A glutamate on one of the target's helices sits in the middle of this site, with an isoleucine and a tyrosine close by and a tryptophan on another helix. The target is a Streptococcus protein containing the sterile alpha motif domain of DNA processing protein A, and the binder is a nanobody. Every structure and outcome here comes from computer prediction, with nothing measured at the bench.

Target sequence: MDNFDIYKLKTAGLTNQQVINVLEYAEIREKELSVKDMAVVSECRNPALFIEKYLQLDDDLLRQEFEKFPSFSILEDVYPWDLSEIYNPPVLLFIKVIWIC

Starting nanobody: QVQLVESGGGLVQAGGSLRLACIASGRDIRLKISAWFRQAPGKEREFVAAILWLSGIAYYGESVKGRFTISRDNAKNTVYLQMNRLKPEDTAVYFCAASEKYLRHYDDPKEYAFWGQGTQVTVSS

Computed backbone of the complex, before any changes:
């Protein structure tokens, strides 16, 4: 499961914790997860709504937004360790260029 | 540089309960998965349970499903094993194990980098 997959799950309405459930489960499993499997593993409150939103997303349009900035996930070594310890840590971080005057 | 220390072992009657704890200490600990294994005299280490640190998803050996519960407290770097309805065949030295990497073969003791010293659990009939 790559960072675009994580971005898509967030866009479909999963919380950071719900995405972490799916992401960490996928690290142990070898086979690809169906959207139904992801709904169950996420423990989201409204699986039907999540599945509907997920299946309606246009991957090409979503990837255009996703690729505007580089990103890294909570599973990567570059993820700030202290940030992973907070309540409800962000699962995906994007790097933006900041103008310093 | 992770050190694991088990506690909570002891002697208990069949049908009783025990709670084991495993405290992780060290610098820059980034554990991904922790597990309990057990070893009876003359036998190989047997997988008991494993837990993923971020999600809390857990896996169990067939002989303990429904009786044992693994849990973790991220703030305390501690993993617990709640053992209910204990049987004499649960008698063993219980070992805590941990890895800073995800393990597809989480039930294989050779995959784990860090180990505790073990704590004895004895279940009398």
């Amino acid at each position: 499961m790559d960072n675009f997959d994580i971005y898509k799950l967030k866009t479909a309405g999963l919380t950071n914790q719900q995405v972490i459930n799916v992401l960490e489960y996928a690290e142990i499993r070898e086979k690809e997860l169906s959207v139904k499997d992801m709904a169950v593993v996420s423990e989201c409150r409204n699986p039907a709504l999540f599945i509907e939103k997920y299946l309606q997303l246009d991957d090409d349009l979503l990837r255009q937004e996703f690729e505007k900035f580089p990103s890294f996930s909570i599973l990567e070594d570059v993820y700030p360790w202290d940030l992973s310890e907070i309540y409800n840590p962000p699962v995906l971080l994007f790097i933006k260029v900041i103008w310093i005057c | 540089q992770v050190q694991l220390v088990e506690s909570g072992g002891g002697l208990v009657q069949a049908g009783g309960s025990l709670r084991l704890a495993c405290i992780a200490s060290g610098r820059d600990i980034r554990l991904k998965i922790s597990a309990w294994f057990r070893q009876a005299p003359g036998k190989e280490r047997e997988f008991v349970a494993a837990i993923l640190w971020l999600s809390g998803i857990a896996y169990y050996g067939e002989s303990v499903k429904g009786r044992f519960t693994i849990s973790r407290d991220n703030a305390k770097n501690t993993v617990y094993l709640q053992m209910n309805r204990l049987k004499p065949e649960d008698t063993a030295v219980y070992f805590c194990a941990a890895s800073e990497k995800y393990l597809r073969h989480y039930d294989d003791p050779k995959e784990y980098a860090f180990w505790g010293q073990g704590t004895q659990v004895t279940v009398s009939s």

Numbering is sequential along each chain, with no antibody scheme. That glutamate is the target's Glu24, and the binder's Leu54, Ser55 and Tyr102 all hydrogen bond to it. The binder's Leu52 and Tyr106 rest against target Ile28, while CDR1 meets target Trp81. Each round is compared with the working design, meaning the best one so far.

## Round 1: Leu54→Phe

Against the working design, Leu54→Phe is predicted to leave a much poorer binder. This CDR2 leucine lies against target Glu24 and makes a backbone hydrogen bond with it. With phenylalanine, the complex can't be modelled with confidence. The ring may not settle into the loop as it stands, but there are no reliable contacts to check that against.

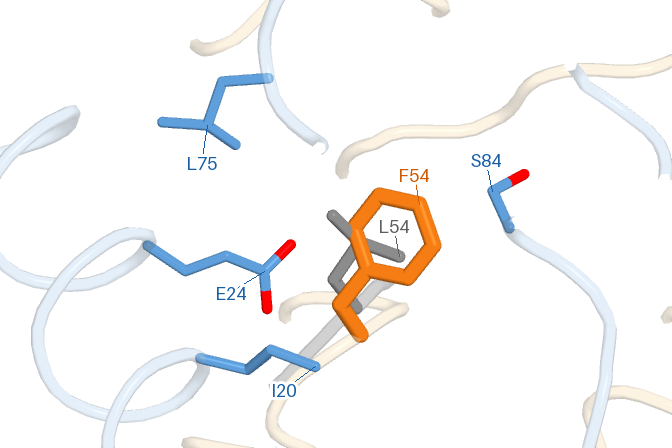
Leu54→Phe near target Ile20, Glu24, Leu75 and Ser84, with the old side chain gray, the new one orange and target residues blue. Here and below, any dashes link polar atoms that lie close in one sampled model; the text follows the consensus of the predictions, so the two can differ.

## Round 2: Ile57→Thr and Tyr59→Lys

Looking at Ile57→Thr with Tyr59→Lys, the predicted binding verdict is strongly unfavorable. In CDR2, Ile57 leans on target Tyr25, and Tyr59 grazes Tyr25 and Ile28. The variant finds no convincing position on the target. A shorter side chain and a new charge might both cover that greasy patch less well, though I can't separate their effects.

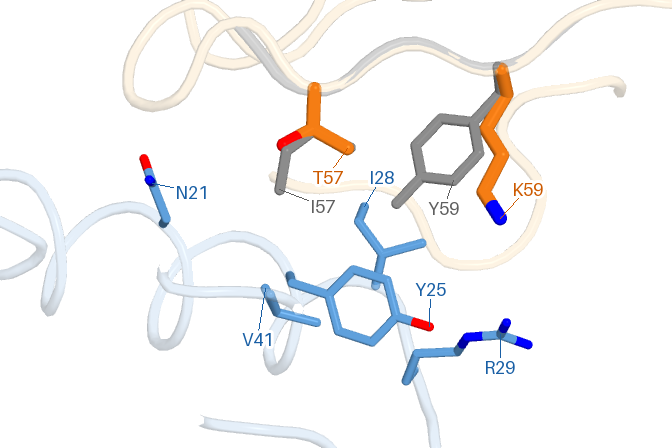
Ile57→Thr and Tyr59→Lys laid onto the earlier pose, near target Tyr25, Ile28 and Val41.

## Round 3: Arg104→Lys

Let's talk about Arg104→Lys. It makes essentially no difference to predicted binding. The CDR3 arginine lies along Glu30, in a target loop, and lysine keeps that contact while adding a salt bridge. Exposed ion pairs often earn little because they compete with water, which may be the case here. Arg104 stays.

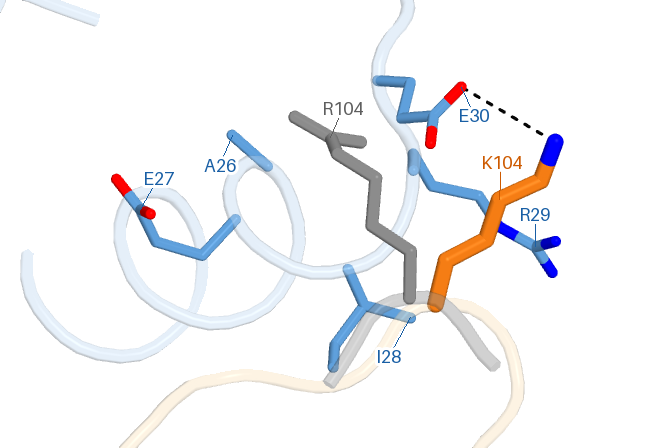
Arg104→Lys beside target Glu27, Ile28 and Glu30.

## Round 4: Leu54→Ala

Leu54→Ala is predicted to give a far weaker binder than the working design. Leucine's contact with target Glu24 gives way to a complex too uncertain to read. Alanine has the same backbone groups for hydrogen bonding, so I infer that the side chain's bulk helps seat the loop.

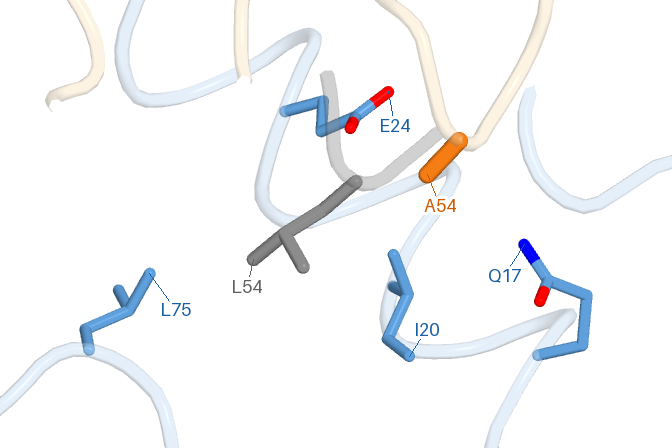
Leu54→Ala near target Gln17, Ile20, Glu24 and Leu75.

## Round 5: Arg104→Asp

For Arg104→Asp, the computed verdict on binding is very unfavorable. Arginine lies beside target Glu30, whereas the aspartate variant has no dependable placement. Since lysine is tolerated, charge is the likely problem: this puts a carboxylate next to the target's Glu27 and Glu30.

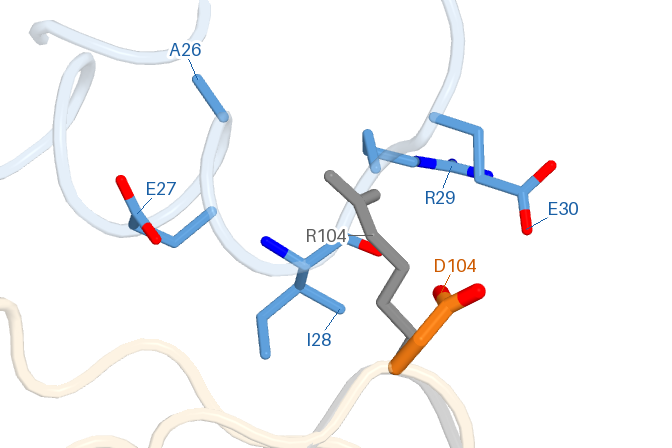
Arg104→Asp laid onto the earlier pose, beside target Glu27, Ile28 and Glu30.

## Round 6: Leu52→Gln

Now for Leu52→Gln. It badly hurts predicted binding. This CDR2 leucine nestles against target Glu24 and Ile28, and with glutamine the prediction no longer settles on a binding mode. An amide is probably a poor substitute for a branched hydrocarbon next to isoleucine.

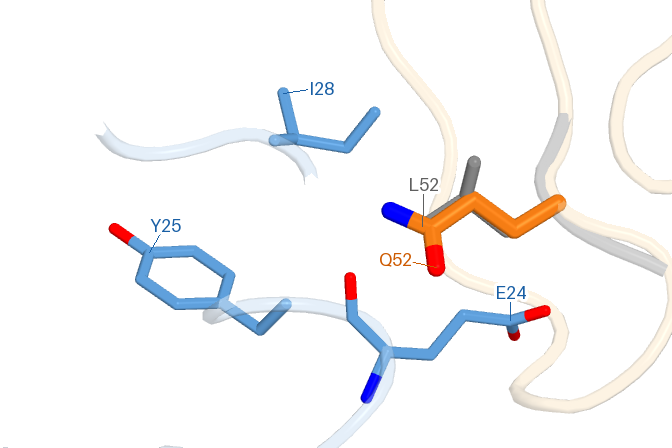
Leu52→Gln laid onto the earlier pose, facing target Glu24, Tyr25 and Ile28.

## Round 7: Tyr102→Ile

Compared with the working design, Tyr102→Ile is expected to make a poorer binder. The CDR3 tyrosine hydrogen bonds to target Glu24 while lying across Glu24, Glu27 and Leu75. Isoleucine keeps the packing and adds target Ile28, but loses the hydrogen bond. The binder's Lys32 also gains contact with Leu75, and its Tyr59 with Ile28. Apparently the extra packing can't make up for the missing phenol group.

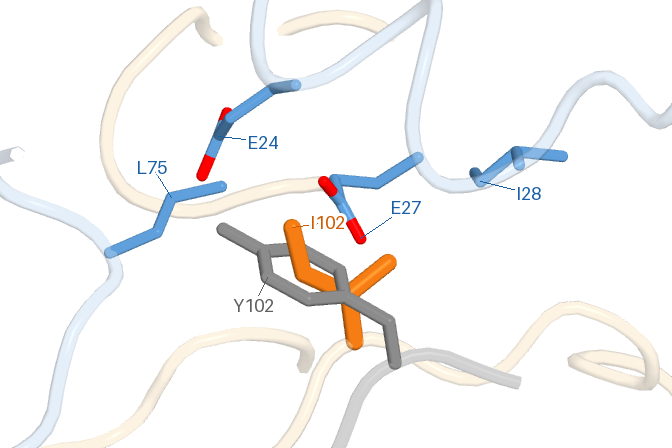
Tyr102→Ile among target Glu24, Glu27, Ile28 and Leu75.

## Round 8: Gly56→Leu

With Gly56→Leu, the predicted binding verdict is favorable. Position 56, in CDR2, only brushes target Glu24 with either residue. The gains show up at the binder's Leu54, which picks up a backbone hydrogen bond with target Gln17 and contact with Ile20. Replacing glycine narrows the shapes a backbone can take, so I suspect the loop now sits in a more useful conformation. Leu56 joins the working design.

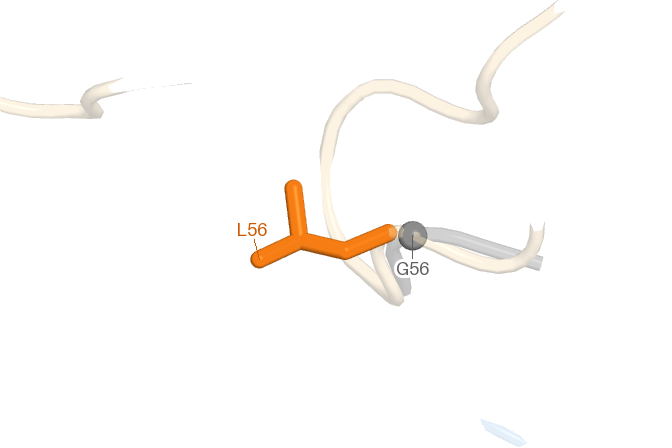
Gly56→Leu, with no target residue close enough to be drawn.

## Round 9: Tyr102→Trp

Consider Tyr102→Trp. It sharply weakens predicted binding. In the current working design, Tyr102 touches target Glu24, Glu27, Ile28 and Leu75. Tryptophan touches the same residues but loses the hydrogen bond to Glu24, presumably because its ring NH can't stand in for the hydroxyl. The binder's Lys32 also loses a hydrogen bond to the backbone of target Leu75, and a new salt bridge from Arg104 to target Glu30 doesn't compensate.

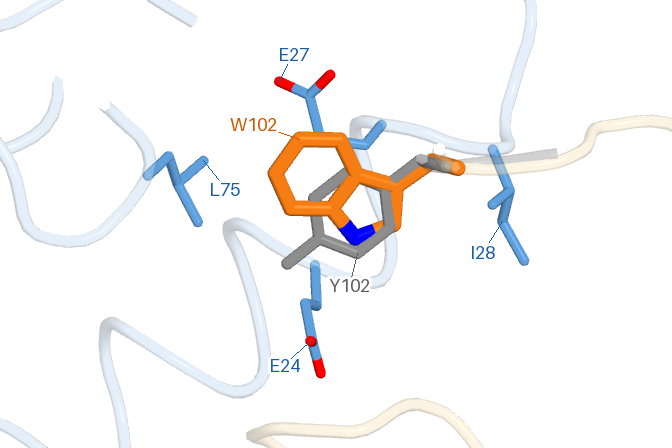
Tyr102→Trp among target Glu24, Glu27, Ile28 and Leu75.

## Round 10: Tyr102→Ile

Against the working design, now carrying Leu56, Tyr102→Ile is predicted to leave a much poorer binder. Again the packing survives and the hydrogen bond to target Glu24 goes. Tyrosine already reaches target Ile28 here, so isoleucine brings no new partner. The binder's Lys32 also trades its hydrogen bond to target Leu75 for simple contact. Either difference could contribute to the steeper drop than in round 7.

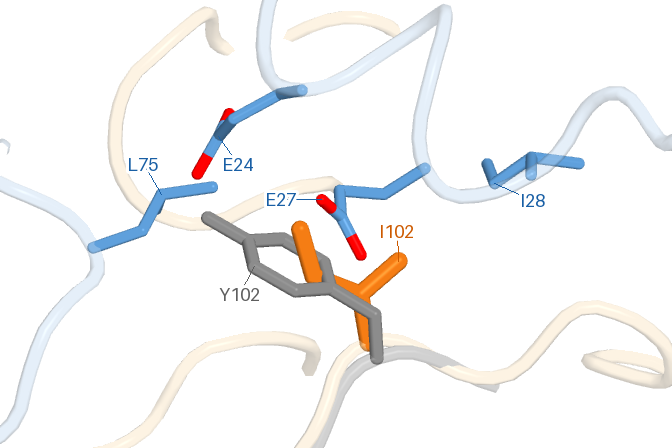
Tyr102→Ile in the Leu56 design, among target Glu24, Glu27, Ile28 and Leu75.

## Round 11: Asp28→Phe and Leu52→Lys

Looking at Asp28→Phe with Leu52→Lys, the modelled binding verdict is strongly unfavorable. The binder's Asp28, in CDR1, has no consistent target contact, while Leu52 sits against target Glu24 and Ile28. No trustworthy complex emerges. Given round 6, I suspect the lysine, even with an acid nearby to pair with, but neither replacement is tested alone.

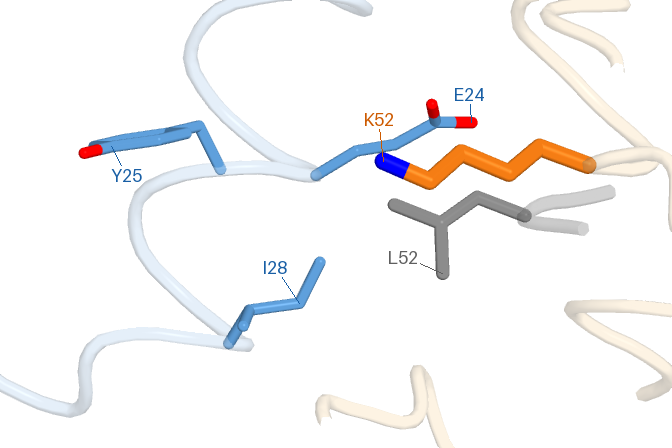
Leu52→Lys facing target Glu24, Tyr25 and Ile28.

## Round 12: Tyr102→Leu

Let's talk about Tyr102→Leu. It hurts predicted binding. Leucine holds on to target Glu24, Glu27 and Leu75, and the binder's Lys32 comes against Leu75, but the Ile28 contact and the hydrogen bond to Glu24 both go. Isoleucine, tryptophan and leucine all lose that bond, which makes it the likeliest reason tyrosine does better.

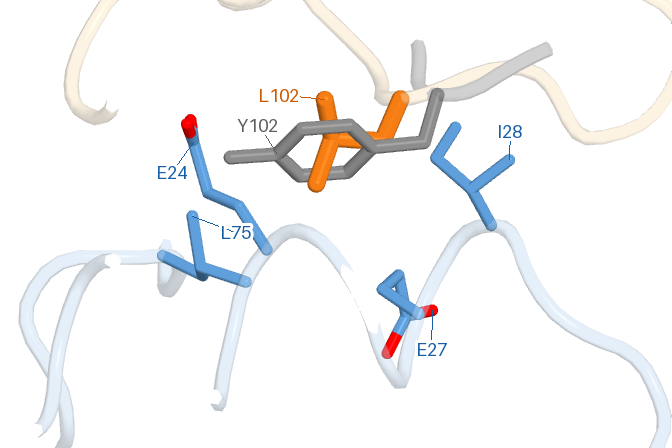
Tyr102→Leu among target Glu24, Glu27, Ile28 and Leu75.

## Round 13: Leu54→Phe

Set against the working design with Leu56, Leu54→Phe is predicted to make a better binder. Leucine here touches target Ile20, Glu24 and Ile74. Phenylalanine gives up Ile20, reaches Leu75 and Ser84, and keeps the backbone hydrogen bonds with Gln17 and Glu24. The binder's Trp53 gains a backbone hydrogen bond with Glu24, although Lys32 loses its bond to Leu75.

This same replacement fares very badly in round 1, and only position 56 differs. My reading is that Leu56 arranges the loop so the ring can use this largely hydrophobic recess. Phe54 is carried forward.

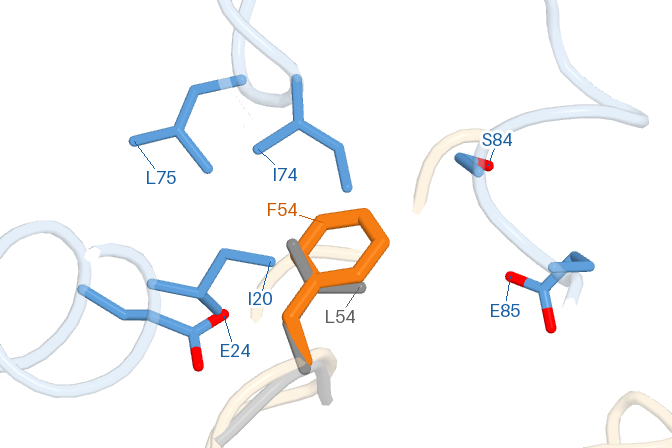
Leu54→Phe in the Leu56 design, near target Ile20, Glu24, Ile74, Leu75 and Ser84.

## Round 14: Ile29→Ser

For Ile29→Ser, the predicted binding verdict is neutral. This CDR1 residue only skims target Trp81 before and after, so there is probably little to lose by making it small and polar. The working design keeps Ile29.

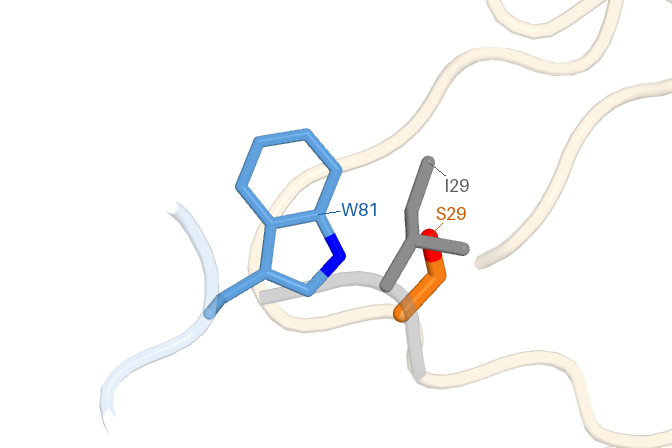
Ile29→Ser next to target Trp81.

## Round 15: Arg104→Lys

Take Arg104→Lys, this time with Phe54 and Leu56 in place. It leaves predicted binding about the same. Arginine touches target Ile28 and Glu30, and lysine keeps only Ile28. Elsewhere, target Glu85 loses a hydrogen bond from the binder's Trp53 and a salt bridge from its Arg72. Those contacts seem to matter little, and Arg104 stays.

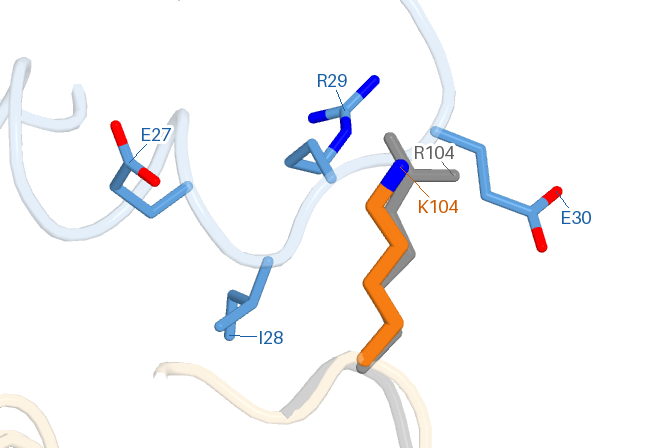
Arg104→Lys in the Phe54 design, beside target Glu27, Ile28 and Glu30.

## Round 16: Ile57→Arg and Glu100→Gln

Against the working design, Ile57→Arg with Glu100→Gln is expected to give a better binder. Arginine preserves isoleucine's contact with target Tyr25 and extends to hydrogen bond with the backbone of Val41. Position 100, in CDR3, has no steady target contact either way. The binder's Ile29 settles against target Trp81, while its Asp28 draws close to the like-charged target Asp82. The links from Trp53 and Arg72 to target Glu85 disappear.

The new hydrogen bond is a tempting explanation, but both replacements also make the binder more positive against an acidic surface, so neither gets sole credit. Both are kept.

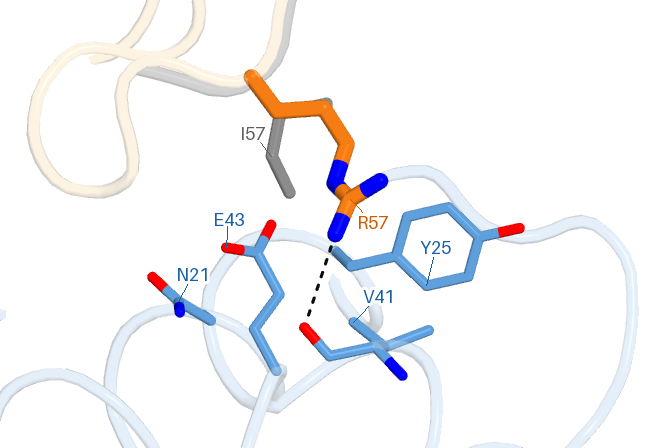
Ile57→Arg near target Asn21, Tyr25, Val41 and Glu43.

## Round 17: Leu52→Phe and Phe54→Ser

Looking at Leu52→Phe with Phe54→Ser, the computed binding verdict is very unfavorable. The binder shifts to a different pose. Phe52 keeps target Glu24 but loses Ile28. Ser54 makes no lasting contact, where phenylalanine had backbone hydrogen bonds with target Gln17 and Glu24 and reached Ile74, Leu75, Trp81 and Ser84. Losing that anchor would fit the alanine result in round 4, though Phe52 may share the blame.

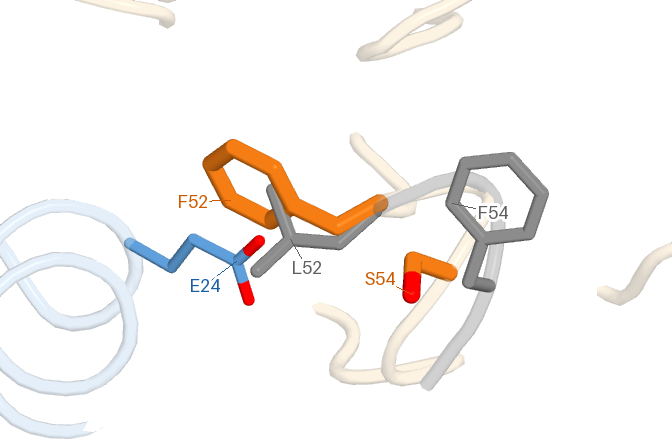
Phe54→Ser and Leu52→Phe near target Glu24, with the old binder laid onto the new pose.

## Round 18: Leu31→Phe and Leu52→Phe

Let's talk about Leu31→Phe with Leu52→Phe. The pair weakens predicted binding. Position 31, in CDR1, only grazes target Trp81 with either residue, and Phe52 touches target Glu24 and Ile28 just as leucine does. However, the binder's Trp53 loses its backbone hydrogen bond with Glu24, and Tyr102 loses Ile28. The larger ring at 52 may be crowding its neighbors, but Phe31 can't be ruled out.

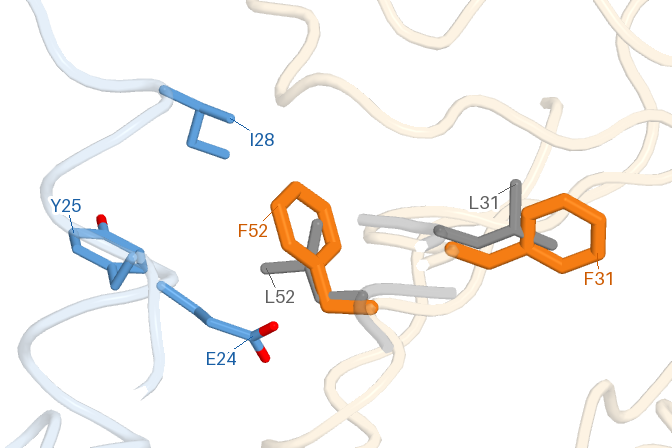
Leu52→Phe and Leu31→Phe, shown with target Glu24, Tyr25 and Ile28.

## Round 19: Arg30→Asn and Tyr102→His

Compared with the working design, Arg30→Asn with Tyr102→His is predicted to leave a far poorer binder. Arg30, in CDR1, hydrogen bonds to the backbone of target Asp77 and Tyr79 and lies against Asp77 and Trp81. Tyr102 supplies its hydrogen bond to target Glu24. The variant can't be placed reliably. Both new side chains are shorter and may fall short of those partners, so either could be responsible.

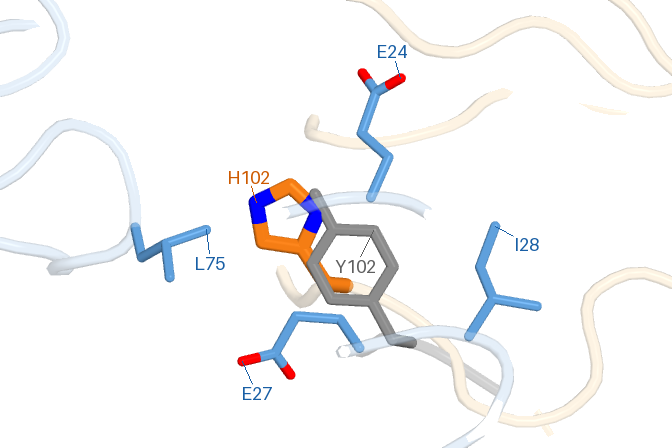
Tyr102→His near target Glu24, Glu27, Ile28 and Leu75.

## The resulting design

The best design is the one from round 16, carrying Leu54→Phe, Gly56→Leu, Ile57→Arg and Glu100→Gln. It is predicted to bind far better than the starting nanobody, with a confidently modelled interface.

Final nanobody: QVQLVESGGGLVQAGGSLRLACIASGRDIRLKISAWFRQAPGKEREFVAAILWFSLRAYYGESVKGRFTISRDNAKNTVYLQMNRLKPEDTAVYFCAASQKYLRHYDDPKEYAFWGQGTQVTVSS

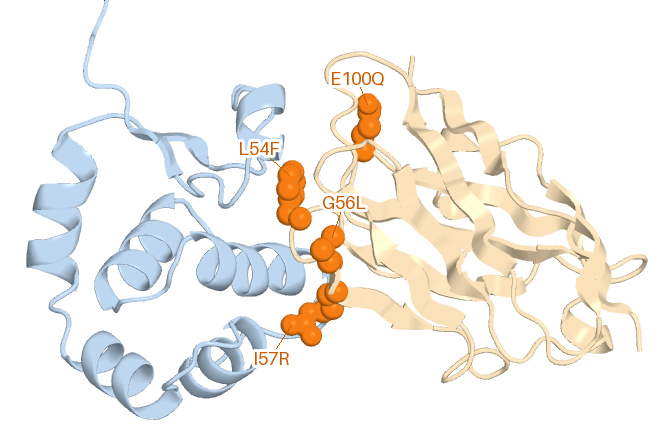
The whole final complex, with the target pale blue, the binder pale orange and the side chains that differ from the start as orange spheres.

## What this target wants

The predictions favor a binder built around target Glu24, with hydrogen bonds from Ser55, from the CDR2 backbone and especially from tyrosine at 102. They favor leucine at 52 against target Ile28, and phenylalanine at 54 against target Ile74, Leu75 and Trp81, though that ring helps only once Leu56 has replaced glycine.

At the edges, long positive side chains suit the models. Arg30 and Arg57 reach the target's backbone, although neither is tested in isolation, and position 104 accepts arginine or lysine. Position 29 tolerates serine as well as isoleucine.

The predictions argue against a polar residue at 52, a small one at 54, an acid at 104, and any swap at 102 that keeps the packing but gives up the hydrogen bond to target Glu24.